# Side-chain substitutions in a minibinder against a LIM domain protein

The target was a LIM zinc-binding domain-containing protein from Thermoproteaceae.

Target sequence: MFDRVKSLCVKKLMPIKCPYCGSAVIEAVKSWDMPKMGYHVTHYRCKTCGGLFNHYVGRGREFVLRVGLRKKTSA

Starting binder sequence: SEDKIIELVKKISDKAGDGGEEFAELITKLMEKAAEKGEEVIDDLKEVLKAAEKGDEEEVKRLIRRIIAS

The two are predicted to dock like this:
Amino acid sequence: MFDRVKSLCVKKLMPIKCPYCGSAVIEAVKSWDMPKMGYHVTHYRCKTCGGLFNHYVGRGREFVLRVGLRKKTSA
Amino acid sequence: SEDKIIELVKKISDKAGDGGEEFAELITKLMEKAAEKGEEVIDDLKEVLKAAEKGDEEEVKRLIRRIIAS
């Protein structure tokens, strides 16, 4: 009867961390779907190093794409 | 080919990422456009990767914008 509940779990997703510096202090900036490929995408910014990365999940896959390492600017 | 597209975009971003928001947006749009185009984009992605391997950041941006606009 409750088959969907049993399949729900889960993968325990890895705790999402900045792929550049490893910090868990990250901010989800926005999220959207890629309907053709079947992924849900979240754009993150690392608050520690400023690194930018996207998290993709769907179709039984999960991966992170680095989309920009924060540039140092003049202090 | 979907796996190949993802792999190429990852390599491009890893080699050419400069930490700027402009480049981050280009990579995001590149992934989405490549998903729409499918296999026909693979040669274009290889060209971008070649420019990234040379460290030619402006050429990388130029090529990515061309793909997004196509």

All structures and binding effects described here were computed, and none were measured.

## 1. K10R+E25Q

The K10R+E25Q variant showed better predicted binding than the starting design and became the current lead. In the binder's first helix, Lys10 had rested against target Phe63 and Leu65. Arg10 kept the Leu65 contact and hydrogen-bonded to the target backbone at Val64, a role suited to its guanidinium group. In the second helix, position 25 made no steady contact as either residue, but binder Glu21 newly engaged target His43, Arg45 and Leu52. Either set of new contacts may have contributed.

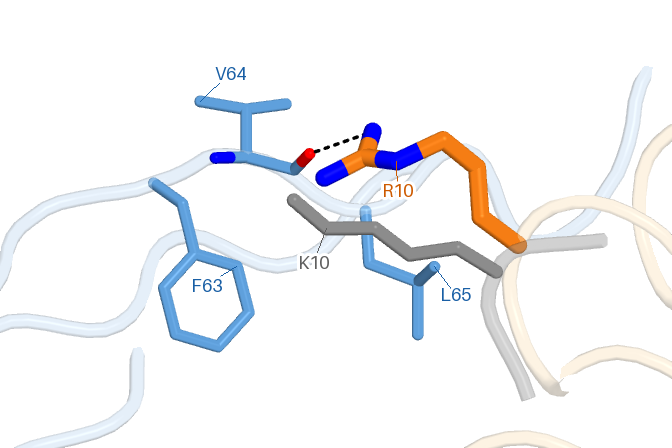
K10R, with the old side chain in gray, the new one in orange, and target Phe63, Val64 and Leu65 in blue. Dashes in these pictures mark polar contacts in a single prediction; the text goes by what most predictions agree on, which may be fewer bonds.

## 2. E2D+M31N

With E2D+M31N swapped in, the design ended up a far weaker predicted binder than the current lead. Binder Glu2 had formed a hydrogen bond to target Tyr39 and a salt bridge to Arg59, while binder Met31 lay against target Tyr56. The variant could not be placed reliably on the target. Shortening the acid or putting a polar amide against the aromatic ring could each have been responsible.

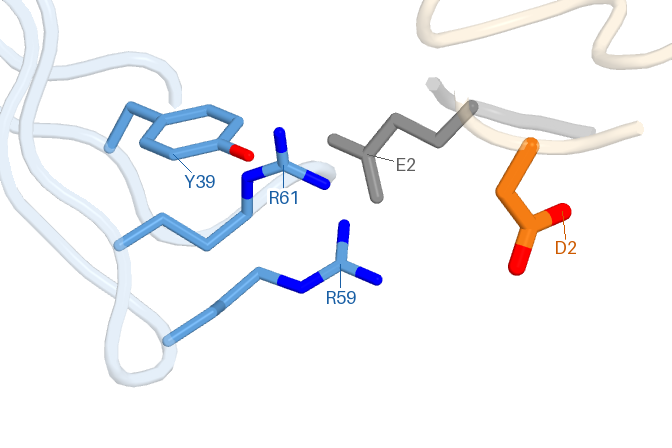
E2D, overlaid on the earlier design's pose, with target Tyr39, Arg59 and Arg61.

## 3. T28Y

The binder with T28Y was expected to bind much less avidly than the current lead. Thr28, in its second helix, had touched target Trp32 and hydrogen-bonded to target Asn54. Tyrosine retained only the Trp32 contact, and binder Glu32 lost its hydrogen bond to that tryptophan. The ring was probably too large to place its hydroxyl near Asn54, and a new salt bridge from binder Glu36 to target Lys36 did not compensate.

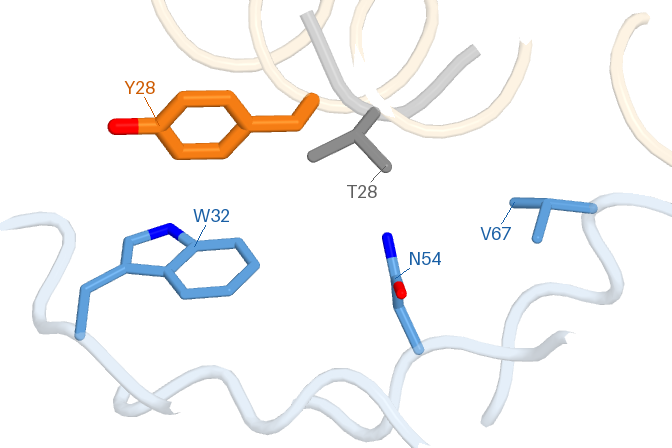
T28Y with target Trp32, Asn54 and Val67.

## 4. I27L

The I27L variant lost predicted affinity relative to the current lead. Both isoleucine and leucine at this second-helix position sat against target Val67, so the contacts did not explain the loss. Since the two are isomers, the β-branched shape of isoleucine may simply have fitted the target strand more closely.

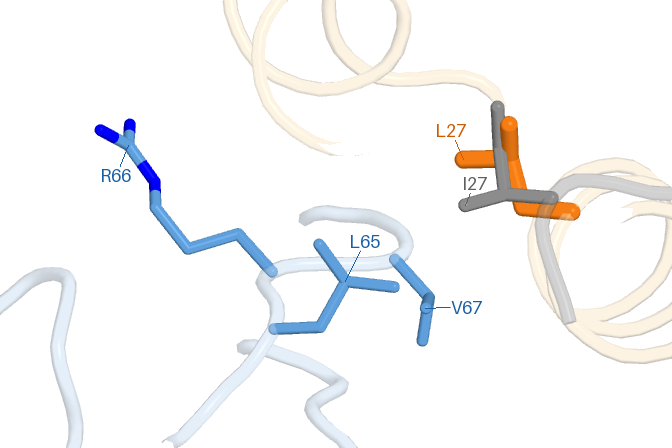
I27L with target Leu65, Arg66 and Val67.

## 5. T28S+E32M

Where T28S+E32M was introduced, computed affinity climbed, and both substitutions were carried forward. Binder Ser28 preserved threonine's contact with target Trp32 and its hydrogen bond to Asn54. Binder Met32 gave up glutamate's hydrogen bond to Trp32 but stayed against target Met34, plausibly a better match for a nonpolar side chain. Elsewhere, binder Ile5 reached target Met37, and binder Glu2 lost its bond to target Tyr39. Neither substitution was tested alone, so the gain belonged to the pair.

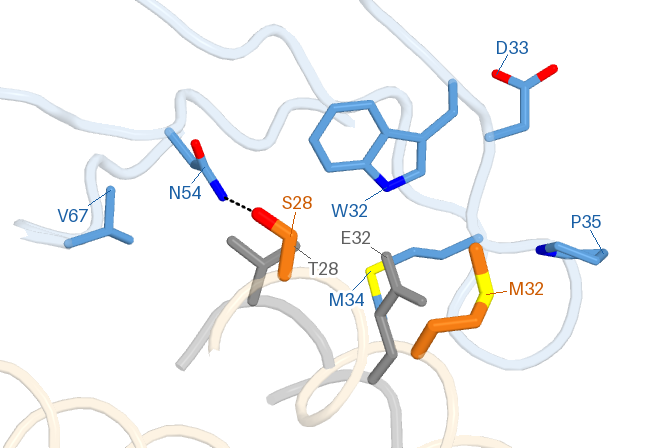
T28S+E32M with target Trp32, Asp33, Met34, Pro35, Asn54 and Val67.

## 6. E7R

The E7R variant showed better modelled binding and replaced the current lead. Neither glutamate nor arginine at this first-helix position held a steady contact with the target, leaving the gain without a direct structural explanation. Reversing the charge might have altered interactions within the binder itself.

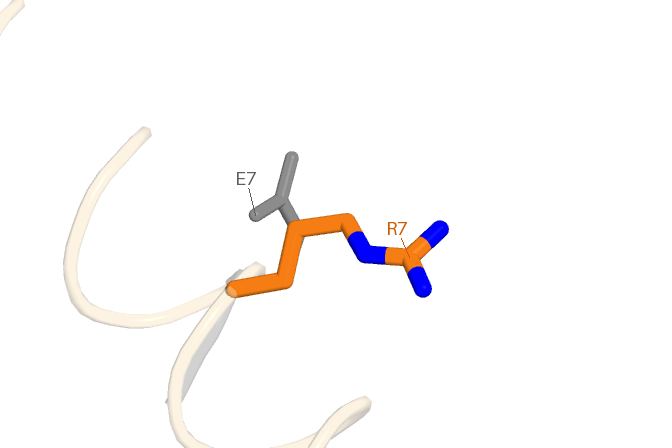
E7R, with no target residue near enough to be drawn.

## 7. R10K+D18E

Swapping in R10K+D18E left a weaker predicted binder than the current lead. Lysine at binder position 10 still lay on target Leu65 but lacked the hydrogen bond to the Val64 backbone. In the binder's loop, Asp18 had only grazed target Gly68, Leu69 and Arg70, and Glu18 merely brushed Lys71. The result agreed with trial 1 in suggesting that arginine's backbone bond mattered, although D18E could also have carried a cost.

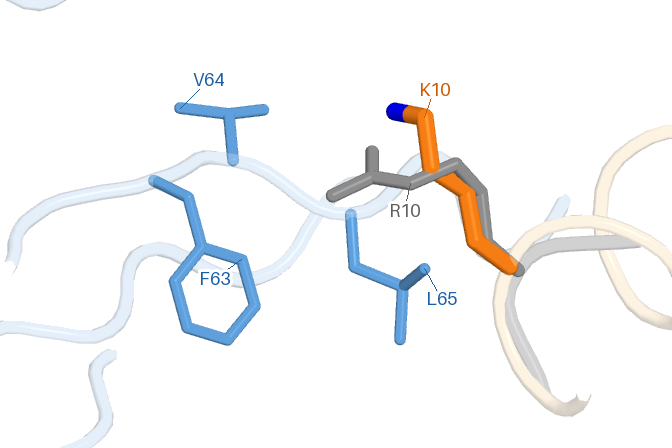
R10K with target Phe63, Val64 and Leu65.

## 8. E2I+G20F

The binder with E2I+G20F was predicted to bind far less avidly than the current lead. Its Glu2 had leaned on target Met37, and its Gly20 had lain just within reach of target Leu52. No dependable binding arrangement emerged for the variant. Glycine permits loop conformations that are difficult for phenylalanine, so G20F may have disturbed the turn between the helices, but its effect could not be separated from that of E2I.

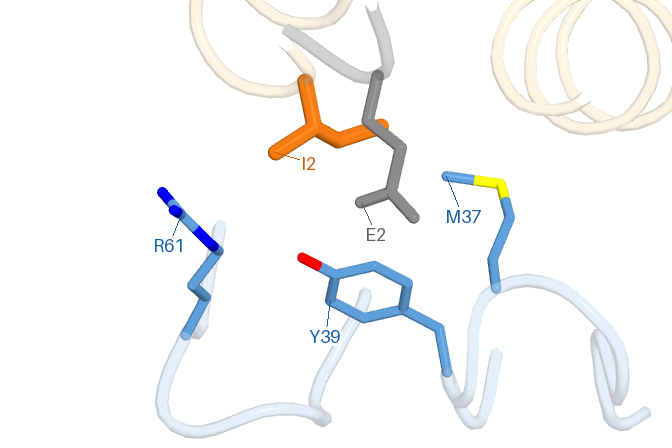
E2I with target Met37, Tyr39 and Arg61.

## 9. M32D

The M32D variant lost a great deal of predicted affinity against the current lead. Binder Asp32 still touched target Met34, added contact with Lys36, and hydrogen-bonded to the target backbone at Lys36 and Met37. Farther away, however, binder Asp14 lost its salt bridge to target Arg66, and binder Glu21 parted from target His43. Glutamate had been tolerated at position 32, so charge alone was an unlikely cause. The shorter acid may have satisfied its carboxylate by shifting the binder at the expense of other contacts.

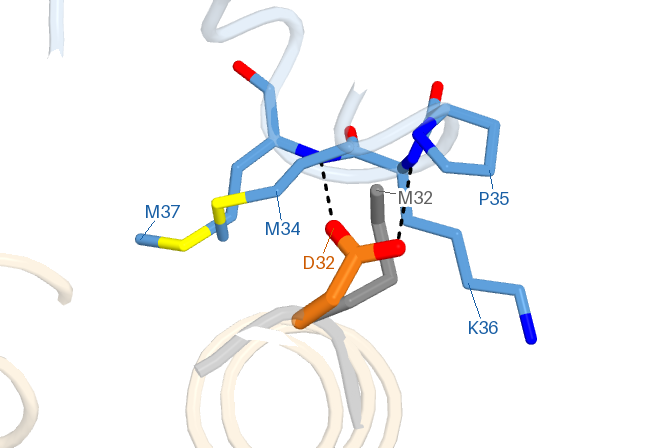
M32D, with the old binder overlaid on the new pose, beside target Met34, Pro35, Lys36 and Met37.

## 10. E2Y+E21N

Where E2Y+E21N was made, computed affinity fell far below that of the current lead. Binder Tyr2 touched target Met37, as glutamate had. Binder Glu21 had hydrogen-bonded to target His43 and nestled against both His43 and Leu52, whereas Asn21 only skimmed target Arg45 and Leu52. Loss of the histidine interaction was the more visible explanation, though the tyrosine may have added to the damage.

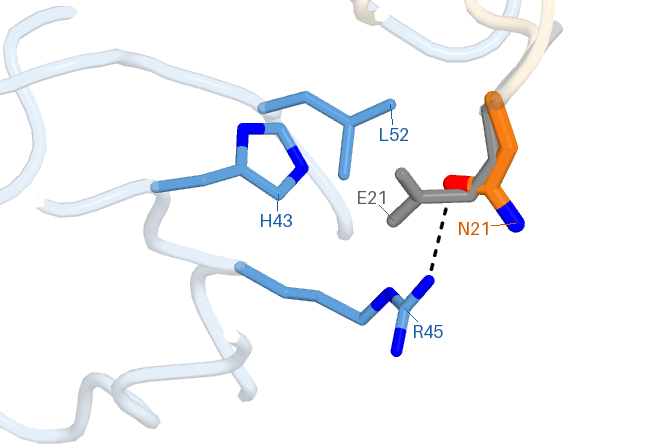
E21N with target His43, Arg45 and Leu52.

## 11. D14I+G17W

The D14I+G17W variant showed poorer predicted binding than the current lead. Binder Asp14, late in the first helix, had paired with target Arg66, while the uncharged Ile14 found no steady partner. In the binder's loop, Trp17 remained as marginal to the interface as glycine, near target Gly68 and Leu69. The pair thus appeared to sacrifice a salt bridge while burying little of its added hydrophobic surface. New contacts elsewhere, including binder Glu2 with target Arg61, were not enough.

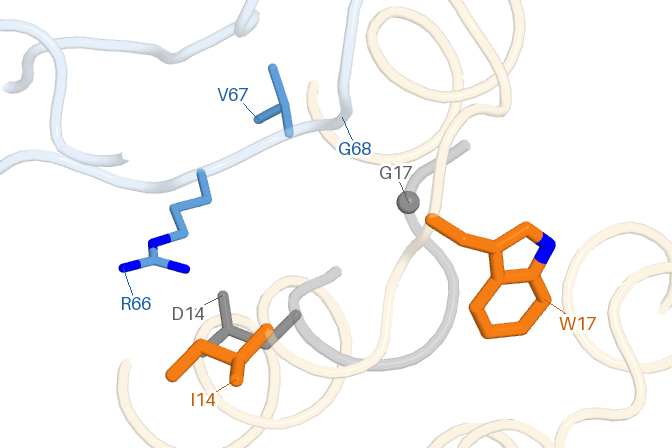
D14I+G17W with target Arg66, Val67 and Gly68.

## 12. R10F+D14W

With R10F+D14W swapped in, the design was modelled as a much weaker binder than the current lead. Binder Phe10 lay against target Leu65 and binder Trp14 against target Arg66, but the hydrogen bond to the target's Val64 backbone and the salt bridge to Arg66 were gone. Aromatic bulk was apparently a poor replacement for polar interactions along this strand, although the share of each substitution remained unknown.

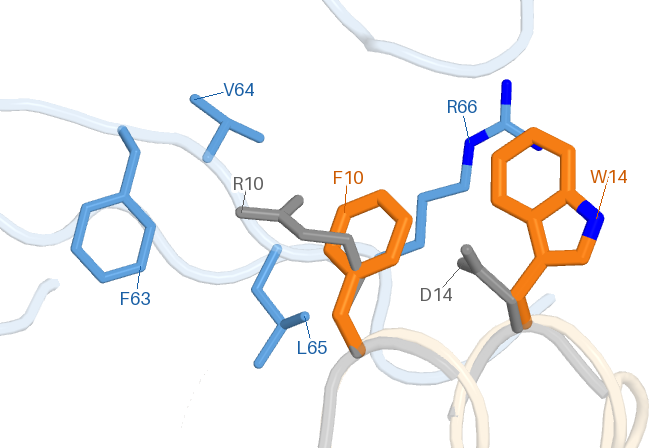
R10F+D14W with target Phe63, Val64, Leu65 and Arg66.

## 13. A35K

The binder with A35K was expected to bind far less avidly than the current lead. Ala35, near the end of its second helix, had tucked its methyl group against target Met37, and the lysine variant had no trustworthy placement. A long, charged side chain probably could not be accommodated there, and nearby target Lys36 may have added repulsion.

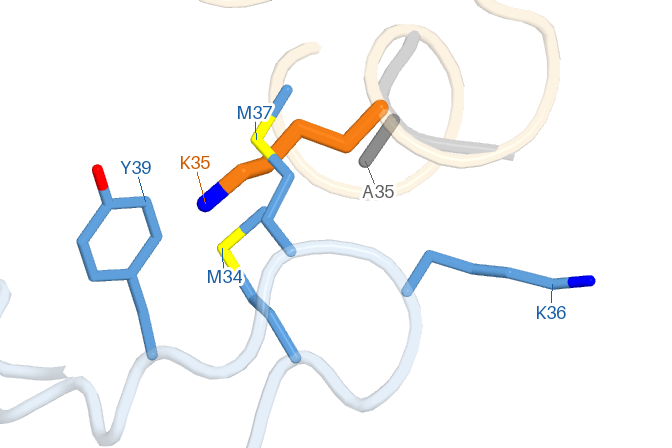
A35K, overlaid on the earlier design's pose, with target Met34, Lys36, Met37 and Tyr39.

## 14. E21D

The E21D variant lost computed affinity compared with the current lead. Binder Asp21 kept the negative charge but no longer contacted target His43 and scarcely reached Leu52. Because this single substitution removed just one methylene group, it suggested that reach mattered at this position, consistent with the similarly short asparagine of trial 10.

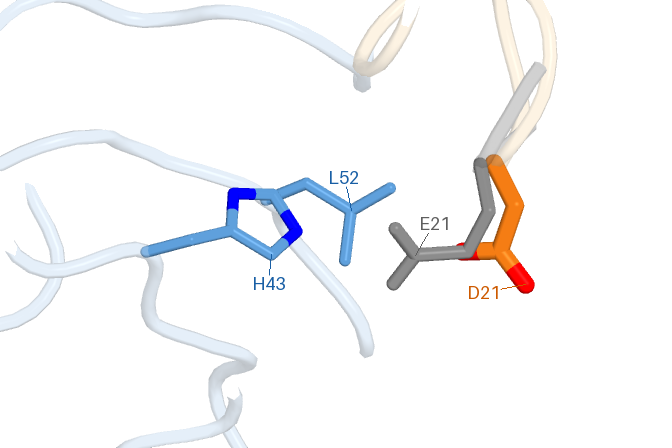
E21D with target His43 and Leu52.

## 15. E2S+I5K

Where E2S+I5K was introduced, predicted affinity dropped steeply from that of the current lead. Binder Glu2 and Ile5 had both rested on target Met37, and the variant's position on the target was too uncertain to assign contacts. A small serine and a charged lysine would plausibly cover the methionine poorly, but neither could be blamed individually.

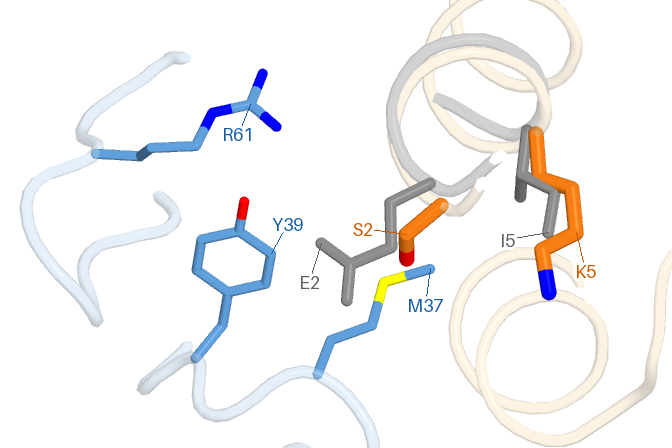
E2S+I5K, overlaid on the earlier design's pose, with target Met37, Tyr39 and Arg61.

## 16. D18E+G19K

The D18E+G19K variant showed poorer modelled binding than the current lead. Both binder loop residues had previously made only glancing contact. Glu18 now lay against target Lys71, and Lys19 touched target Gly68 and formed a backbone-to-backbone hydrogen bond with Leu69, while binder Glu21 lost its packing against target His43. The added contacts did not account for the decline, which might have reflected loop strain. D18E, shared with trial 7, also remained a possible cause.

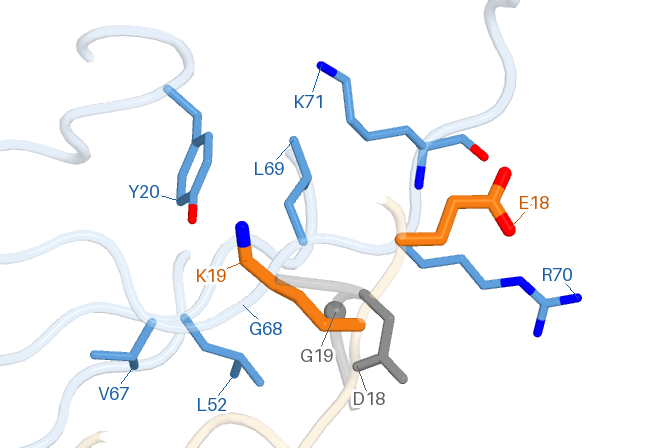
D18E+G19K with nearby target residues, including Gly68, Leu69, Arg70 and Lys71.

## The final design and what the target favors

The best design was that of trial 6, carrying E7R+K10R+E25Q+T28S+E32M. It was predicted to bind far better than the starting design, with a confidently modelled interface.

Final binder sequence: SEDKIIRLVRKISDKAGDGGEEFAQLISKLMMKAAEKGEEVIDDLKEVLKAAEKGDEEEVKRLIRRIIAS

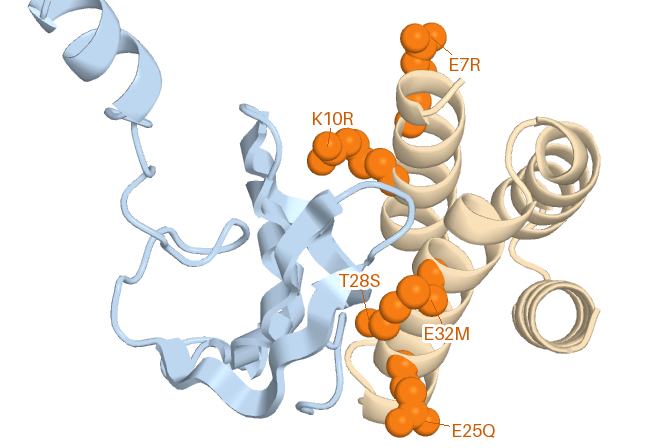
The final complex, with the target in pale blue, the binder in pale orange, and side chains that differ from the start as orange spheres.

The predictions favored two helices laid across the target's strands, combining nonpolar packing with well-placed polar groups. On the first helix, they preferred arginine at position 10 for the target's Val64 backbone and aspartate at 14 for target Arg66, though both were varied only in paired substitutions. Binder Asp3, Ile6 and Ser13 engaged target Arg61, Phe63 and the Arg66 backbone, respectively, but were never varied. Arginine at 7 helped without a steady contact.

On the second helix, the favored residues were a full-length glutamate at 21 for target His43, isoleucine at 27 for target Val67, and a small hydroxyl side chain at 28 for target Asn54. Binder methionines at 31 and 32 met target Tyr56 and Met34, and binder Glu2, Ile5 and Ala35 gathered around target Met37.

The predictions disfavored aspartate at binder positions 21 and 32, leucine at 27, tyrosine at 28 and lysine at 35. Every variant that replaced the binder's Glu2 or altered its loop at 17 to 20 also fared worse, always with a second substitution present. Added bulk or extra contacts were not rewarded when existing polar interactions were lost.